Engineer: This site mixes exposed aromatic rings and a methionine with charged side chains and open loop backbone, so a binder has to cover greasy patches while satisfying the polar groups between them. The target is the SUKH-3 immunity protein of a toxin-antitoxin system from Streptomycetaceae.

Target sequence: MDARQWQRRCRGEWAELVQAWGPERDHGWVGPSLHRLLELAVAEPTLMRLWPYTSMNVLGLSATGDFRDYGQEPFPAVTCWEGGYRVLAAPGARGEPVLETTDPAEALACLVGMLD

Starting minibinder, 93 residues: NEIEEELRELVEKLRKSDPSKEEIKEIIEDFIELLEEFIENSRRPTSRINSNISSFFYVLKEKGFDSFFDFEEYFFNPIEELEALKKIKKKLQ

The predicted pose of the binder on its target:
Amino acid sequence: MDARQWQRRCRGEWAELVQAWGPERDHGWVGPSLHRLLELAVAEPTLMRLWPYTSMNVLGLSATGDFRDYGQEPFPAVTCWEGGYRVLAAPGARGEPVLETTDPAEALACLVGMLD
Amino acid sequence: NEIEEELRELVEKLRKSDPSKEEIKEIIEDFIELLEEFIENSRRPTSRINSNISSFFYVLKEKGFDSFFDFEEYFFNPIEELEALKKIKKKLQ
Repeated sequence: MDARQWQRRCRGEWAELVQAWGPERDHGWVGPSLHRLLELAVAEPTLMRLWPYTSMNVLGLSATGDFRDYGQEPFPAVTCWEGGYRVLAAPGARGEPVLETTDPAEALACLVGMLD
Repeated sequence: NEIEEELRELVEKLRKSDPSKEEIKEIIEDFIELLEEFIENSRRPTSRINSNISSFFYVLKEKGFDSFFDFEEYFFNPIEELEALKKIKKKLQ
């Protein structure tokens, strides 16, 4: 699969993820924070080259989109809490987050910066 | 597509009512079966499948079943999420 086709697939998946976490469904305490993050993420060209996935309150990234690779790839992740975000060096990283913020735009800027 | 819609329907079934303990067990069993079928036959979940799995856990938490798993142990793939559901089901016996 060439890079343009892959990017089109990733863009499609990001758009579907925004809809899947949309406000028309009650997603509990995490949903509004994650949806807000996703709405901003679709404007980031760097993220459109990677496959998004969610696991509980975590937004992760994958180069393959194969769920067997999730959590095993060296990509940063964002965890979402009520009104807040933590950027992690990897989905399972322990210890201090790279950034803790209430601002989804700041969280995304941090995430994108770590990808390049 | 069909698995995505069935998972969504189970999330809504769990959310919309105040189901009995037996009803919750049946819903979890149905969810487990669908997730096993998905894992066996697919490599790349759509965002709706991922969203439905996460939503199922959040509704379980709202219904008081969060003492059966630790949200701080981040689940990263459907296989780990399936194992967590099996633990919850076992506790409900």

Analyst: Every structure and change in binding here is a computed estimate, with no experiment behind it. Each variant is compared with the parent, the best design up to that point.

Engineer: What does P45H do, in the loop before the binder's third helix?

Analyst: Computed binding goes up, and this becomes the parent. Proline rests against target F67 and Y70, whereas histidine only grazes target E13 and W51. The contacts don't explain the gain, though removing proline may relax the loop.

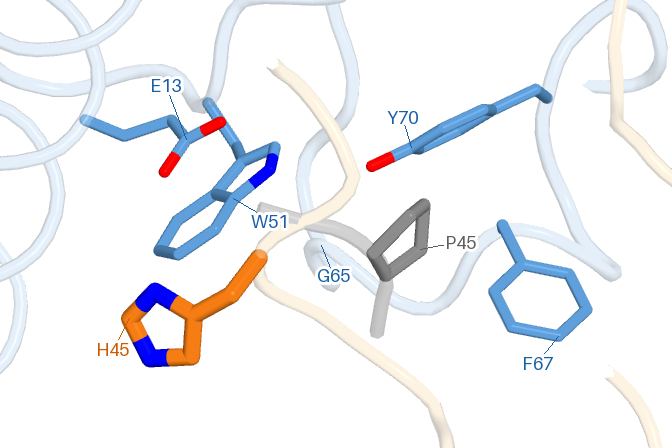
P45H near target E13, W51, F67 and Y70, with the old side chain gray, the new one orange and target residues blue. In every panel, a dashed line is a polar contact in that particular model; only those that persist from model to model count as bonds in the text.

Engineer: And R43K in that loop, with R48K in helix 3 and E81R in helix 4?

Analyst: The variant scores below the parent. Binder R43 and R48 form salt bridges with target D66 and E16, and the lysines keep neither. Position 81 still hydrogen-bonds to target S55. Lysine's shorter reach may be the cost, but no mutation is isolated.

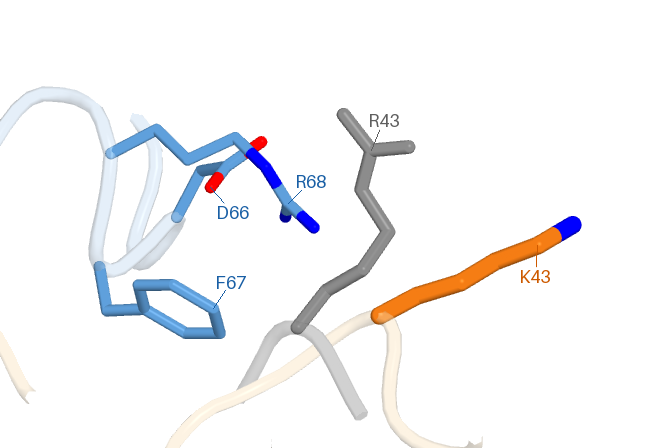
R43K beside target D66, F67 and R68.

Engineer: How about S47A, S51A and S55T, along helix 3?

Analyst: Together they outperform the parent in silico and are kept. A47 still lies against target E16 and L17, and bonds to target E13 through its backbone. A51 reaches target W21 as well as A20, and T55 turns a faint contact with target H27 into a hydrogen bond. Small, helix-favoring alanines plausibly suit this close, partly nonpolar surface.

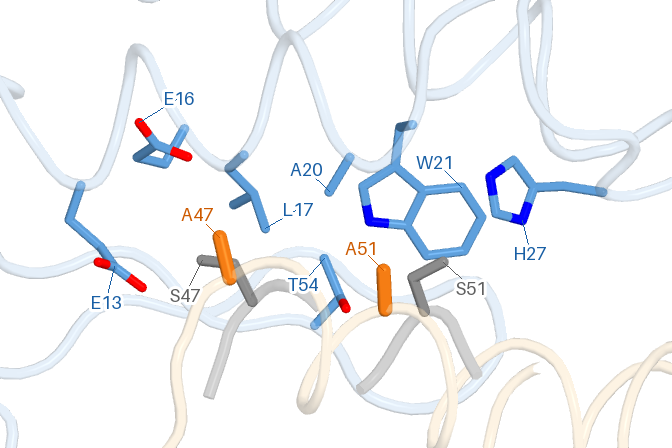
S47A and S51A with target E13, E16, L17, A20 and W21.

Engineer: What about R48S and Y58F, on the same helix?

Analyst: Computed binding holds level, so the parent stays. Serine trades the salt bridge to target E16 for a hydrogen bond to target R25. Phenylalanine loses tyrosine's hydrogen bond to target W29 and settles among target W21, V30 and M56. Gains and losses may cancel.

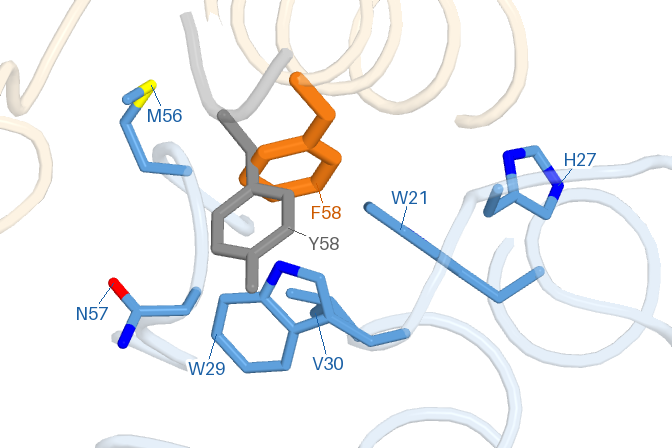
Y58F among target W21, W29, V30 and M56.

Engineer: What happens with E72Q, in the loop after helix 3?

Analyst: It scores about the same and is set aside. The glutamate has no steady partner and glutamine just brushes target R94, so this charge seems to matter little.

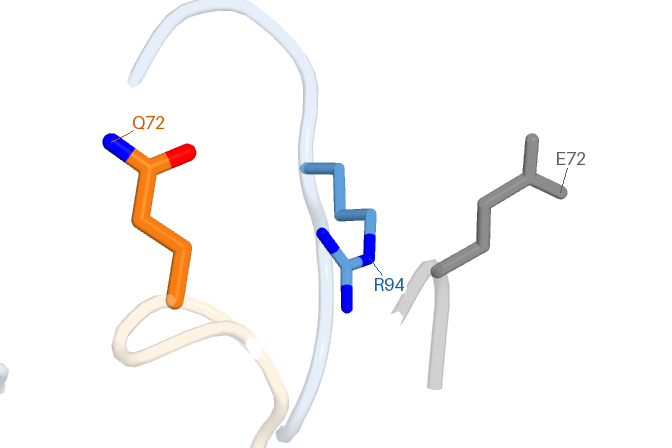
E72Q near target R94, with the old binder laid onto the new pose.

Engineer: And S42T in the loop before helix 3, with E80H in helix 4?

Analyst: The model finds no real difference, and the parent remains. Binder S42 has a backbone hydrogen bond to target R68, while threonine only skims target F67 and R68. Histidine gives up a marginal contact with target Q72.

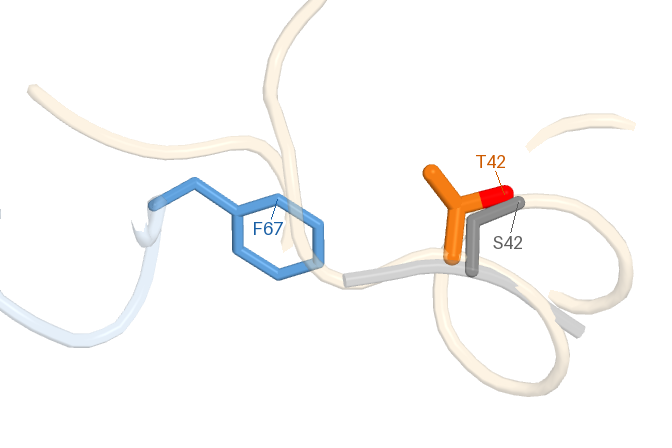
S42T beside target F67.

Engineer: What do E12D in helix 1 and Y58L in helix 3 do?

Analyst: Computed binding goes up sharply, and both carry forward. D12 forms a salt bridge with target R25, where glutamate has no steady contact. L58 leaves target W29 for the nonpolar cluster of W21, V30 and M56, while binder E62 picks up W29. Phenylalanine reaches that cluster in the earlier variant without a net gain, so leucine's shape, the new salt bridge or both may be responsible.

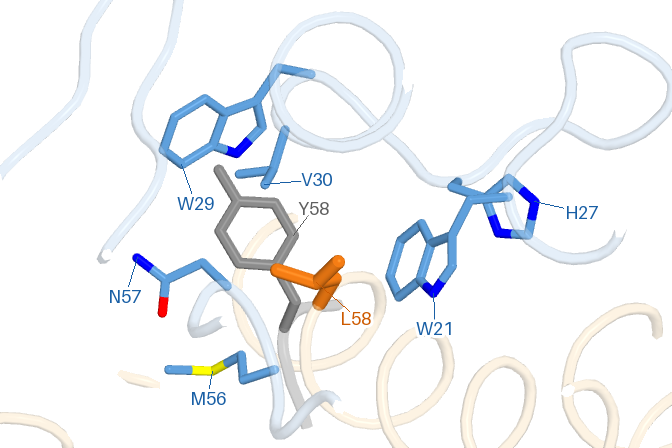
Y58L with target W21, W29, V30 and M56.

Engineer: How do the loop mutations S42V, R44F and F76A fare?

Analyst: They score far below the parent. Valine loses the backbone bond to target R68. Phenylalanine cannot reproduce the hydrogen bonds from binder R44 to the backbone of target T64 and G65, and it loses target W51 too. Alanine gives up the broad contact of binder F76 with target Y53, V58, Y70, G71, P91 and G92. This variant alone cannot apportion the damage.

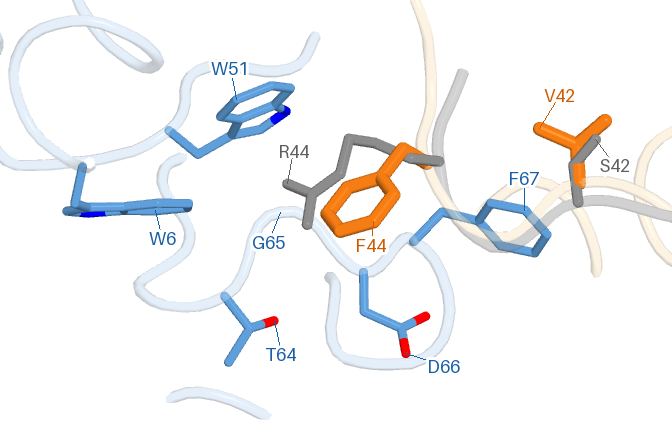
R44F and S42V near target W51, T64, G65 and F67.

Engineer: And E72D with F75Y, both in the loop after helix 3?

Analyst: That ties with the parent in silico, and neither is kept. Aspartate loses a backbone hydrogen bond to target R94. Position 75 holds target S55 through its backbone with either ring, which may be why the added hydroxyl makes little difference.

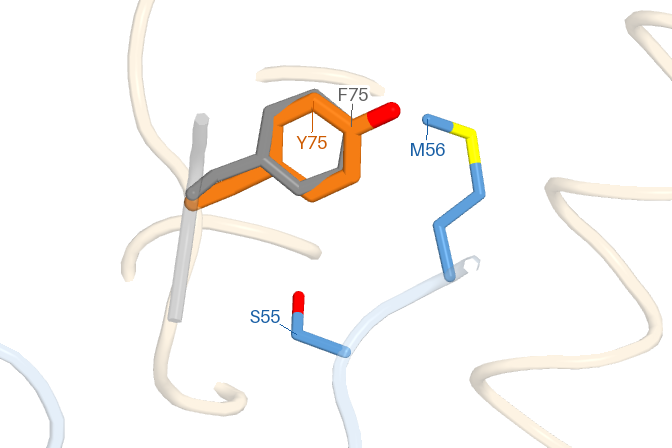
F75Y beside target S55 and M56.

Engineer: What about R15Q, in helix 1?

Analyst: Computed binding is essentially unchanged, so arginine stays. Glutamine replaces the salt bridge to target D26 with a hydrogen bond to that residue's backbone. A neutral polar partner appears to serve about as well.

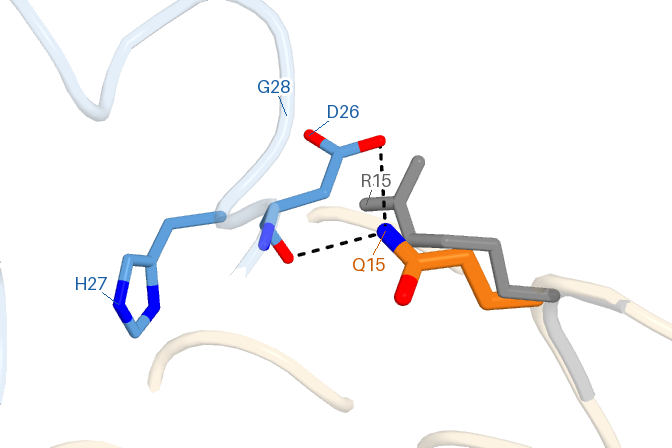
R15Q with target D26, H27 and G28.

Engineer: What comes of S54Q and L58F, in helix 3?

Analyst: The variant is much less likely to bind, by the model. Binder S54 fits against target W21 and M56 while hydrogen-bonding to both the backbone and side chain of target T54. Glutamine loses those bonds and reaches the backbone of target M56 instead. F58 has the same neighbors as leucine. Crowding is a reasonable inference, though either larger residue could cause it.

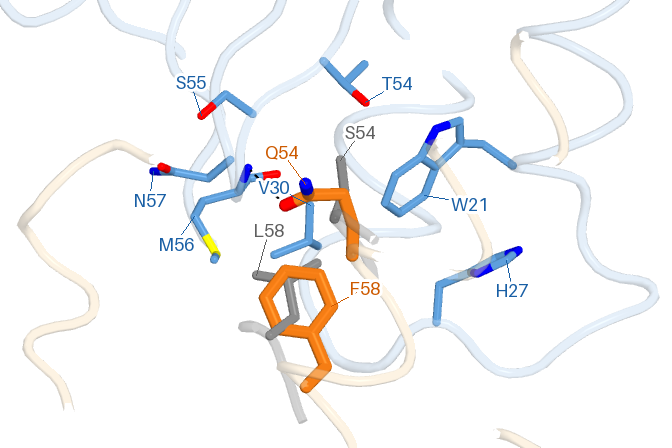
L58F and S54Q among target W21, V30, T54 and M56.

Engineer: And Y74D with F76A, in the loop after helix 3?

Analyst: They score level with the parent, which stays. Aspartate loses target V58, and alanine keeps only glancing contacts around target Y53, Y70 and G71. The contacts don't explain why shedding both rings costs so little. It does suggest that the earlier drop involving F76A owes more to R44F, S42V or the combination.

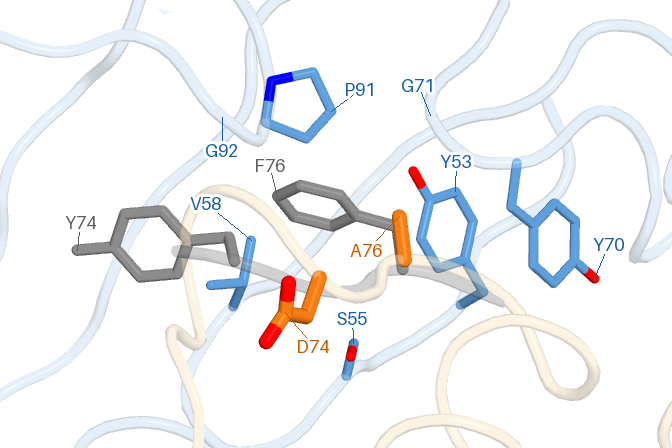
F76A and Y74D near target Y53, V58, Y70 and P91.

Engineer: What if R15Q and E72D come together?

Analyst: Again computed binding hardly moves, and the parent stands. Q15 swaps the salt bridge for a bond to the backbone of target D26, and D72 lets go of target R94. Both positions look tolerant of these substitutions.

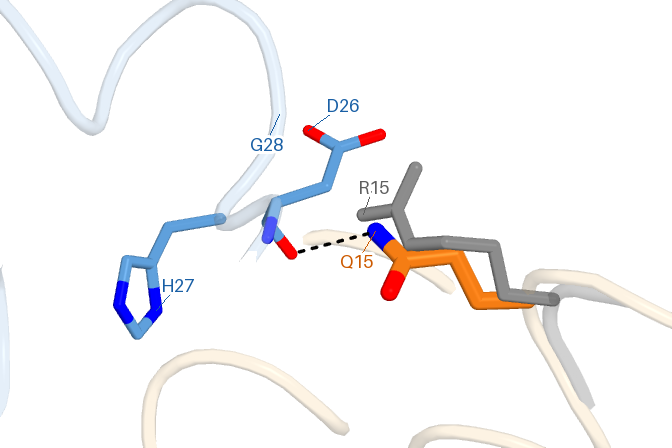
R15Q beside target D26, H27 and G28.

Engineer: How about A47I in helix 3, with R43K and N77L in the flanking loops?

Analyst: That underperforms heavily in silico. Lysine loses target D66 and the backbone bond to target F67. Isoleucine touches target E13 and L17 but lacks alanine's backbone bond to E13, and L77 leans on target Y70. The binder shifts, and its F38 leaves target F67. A branched side chain may be too bulky at 47, although R43K also appears in an earlier losing variant.

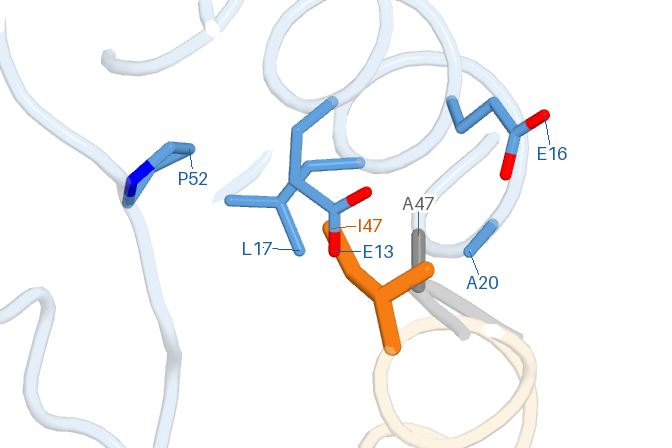
A47I with target E13, E16, L17 and A20.

Engineer: What do H45I and T46Y do, just before helix 3?

Analyst: This variant scores above the parent and replaces it. Isoleucine meets target F67 and Y70, as histidine does in the parent, but offers those rings a wholly nonpolar surface. Threonine hardly reaches target E13, whereas Y46 lies against target W51 and hydrogen-bonds to target R9. Tyrosine's ring and hydroxyl seem suited to that mixed patch, though the credit belongs to the pair.

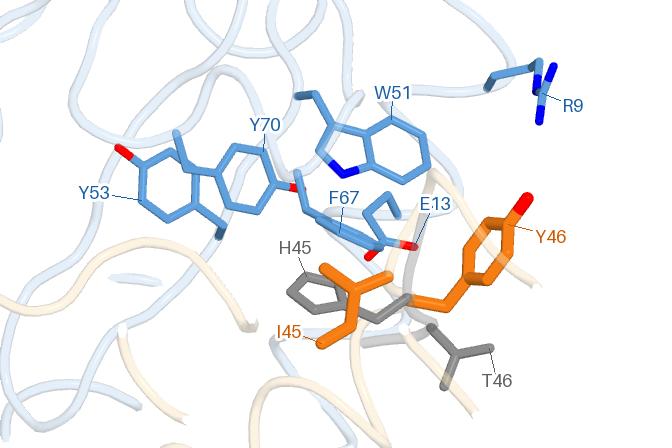
H45I and T46Y among target R9, W51, F67 and Y70.

Engineer: And S42E in that loop, with R48M and S54H in helix 3?

Analyst: Computed binding goes down steeply, and none is kept. E42 retains the backbone bond to target R68. Methionine exchanges the salt bridge to target E16 for contact with target Q19 and A20. H54 keeps its bonds to target T54 and adds contacts, but binder N50 loses packing with target Y53 and T54, and binder L58 loses target W21. The larger ring may be displacing its neighbors, though it isn't tested alone.

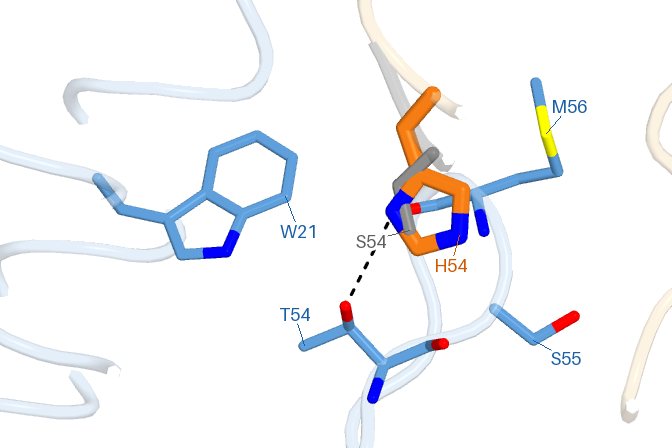
S54H with target W21, T54, S55 and M56.

Engineer: Which design comes out best overall?

Analyst: The one carrying E12D, P45I, T46Y, S47A, S51A, S55T and Y58L. It scores far above the start, and its interface is confidently predicted.

Final sequence: NEIEEELRELVDKLRKSDPSKEEIKEIIEDFIELLEEFIENSRRIYARINANISTFFLVLKEKGFDSFFDFEEYFFNPIEELEALKKIKKKLQ

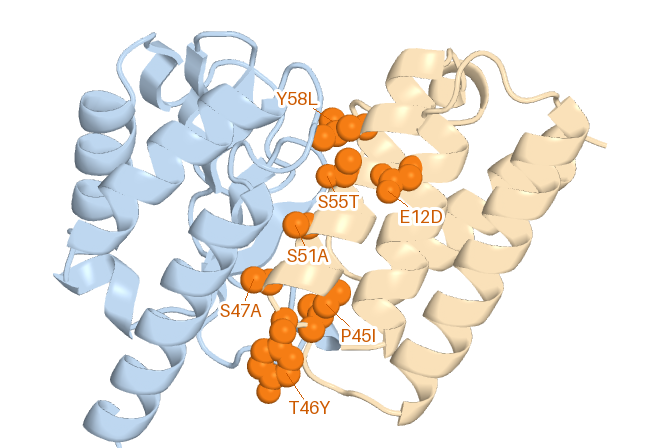
The final complex, with the target pale blue, the binder pale orange and side chains that differ from the start as orange spheres.

Engineer: So what does this target want from a binder?

Analyst: The predictions favor a compact face on helix 3: alanines at 47 and 51 against the target helix bearing L17 and A20, serine at 54 bonding to target T54, threonine at 55 for target H27, and leucine at 58 among target W21, V30 and M56.

In the preceding loop they favor isoleucine at 45 and tyrosine at 46 against the target's aromatic rings, with arginines at 43 and 44 holding the target loop from T64 to F67. Binder D12 and R48 pair with target R25 and E16. Most of these preferences rest on grouped mutations, while positions 15, 72 and 74 to 76 show some tolerance.

The predictions argue against added bulk at 47 or 54, and against giving up the arginines at 43 and 44. Around position 54 especially, a close fit appears to count for more than extra contacts.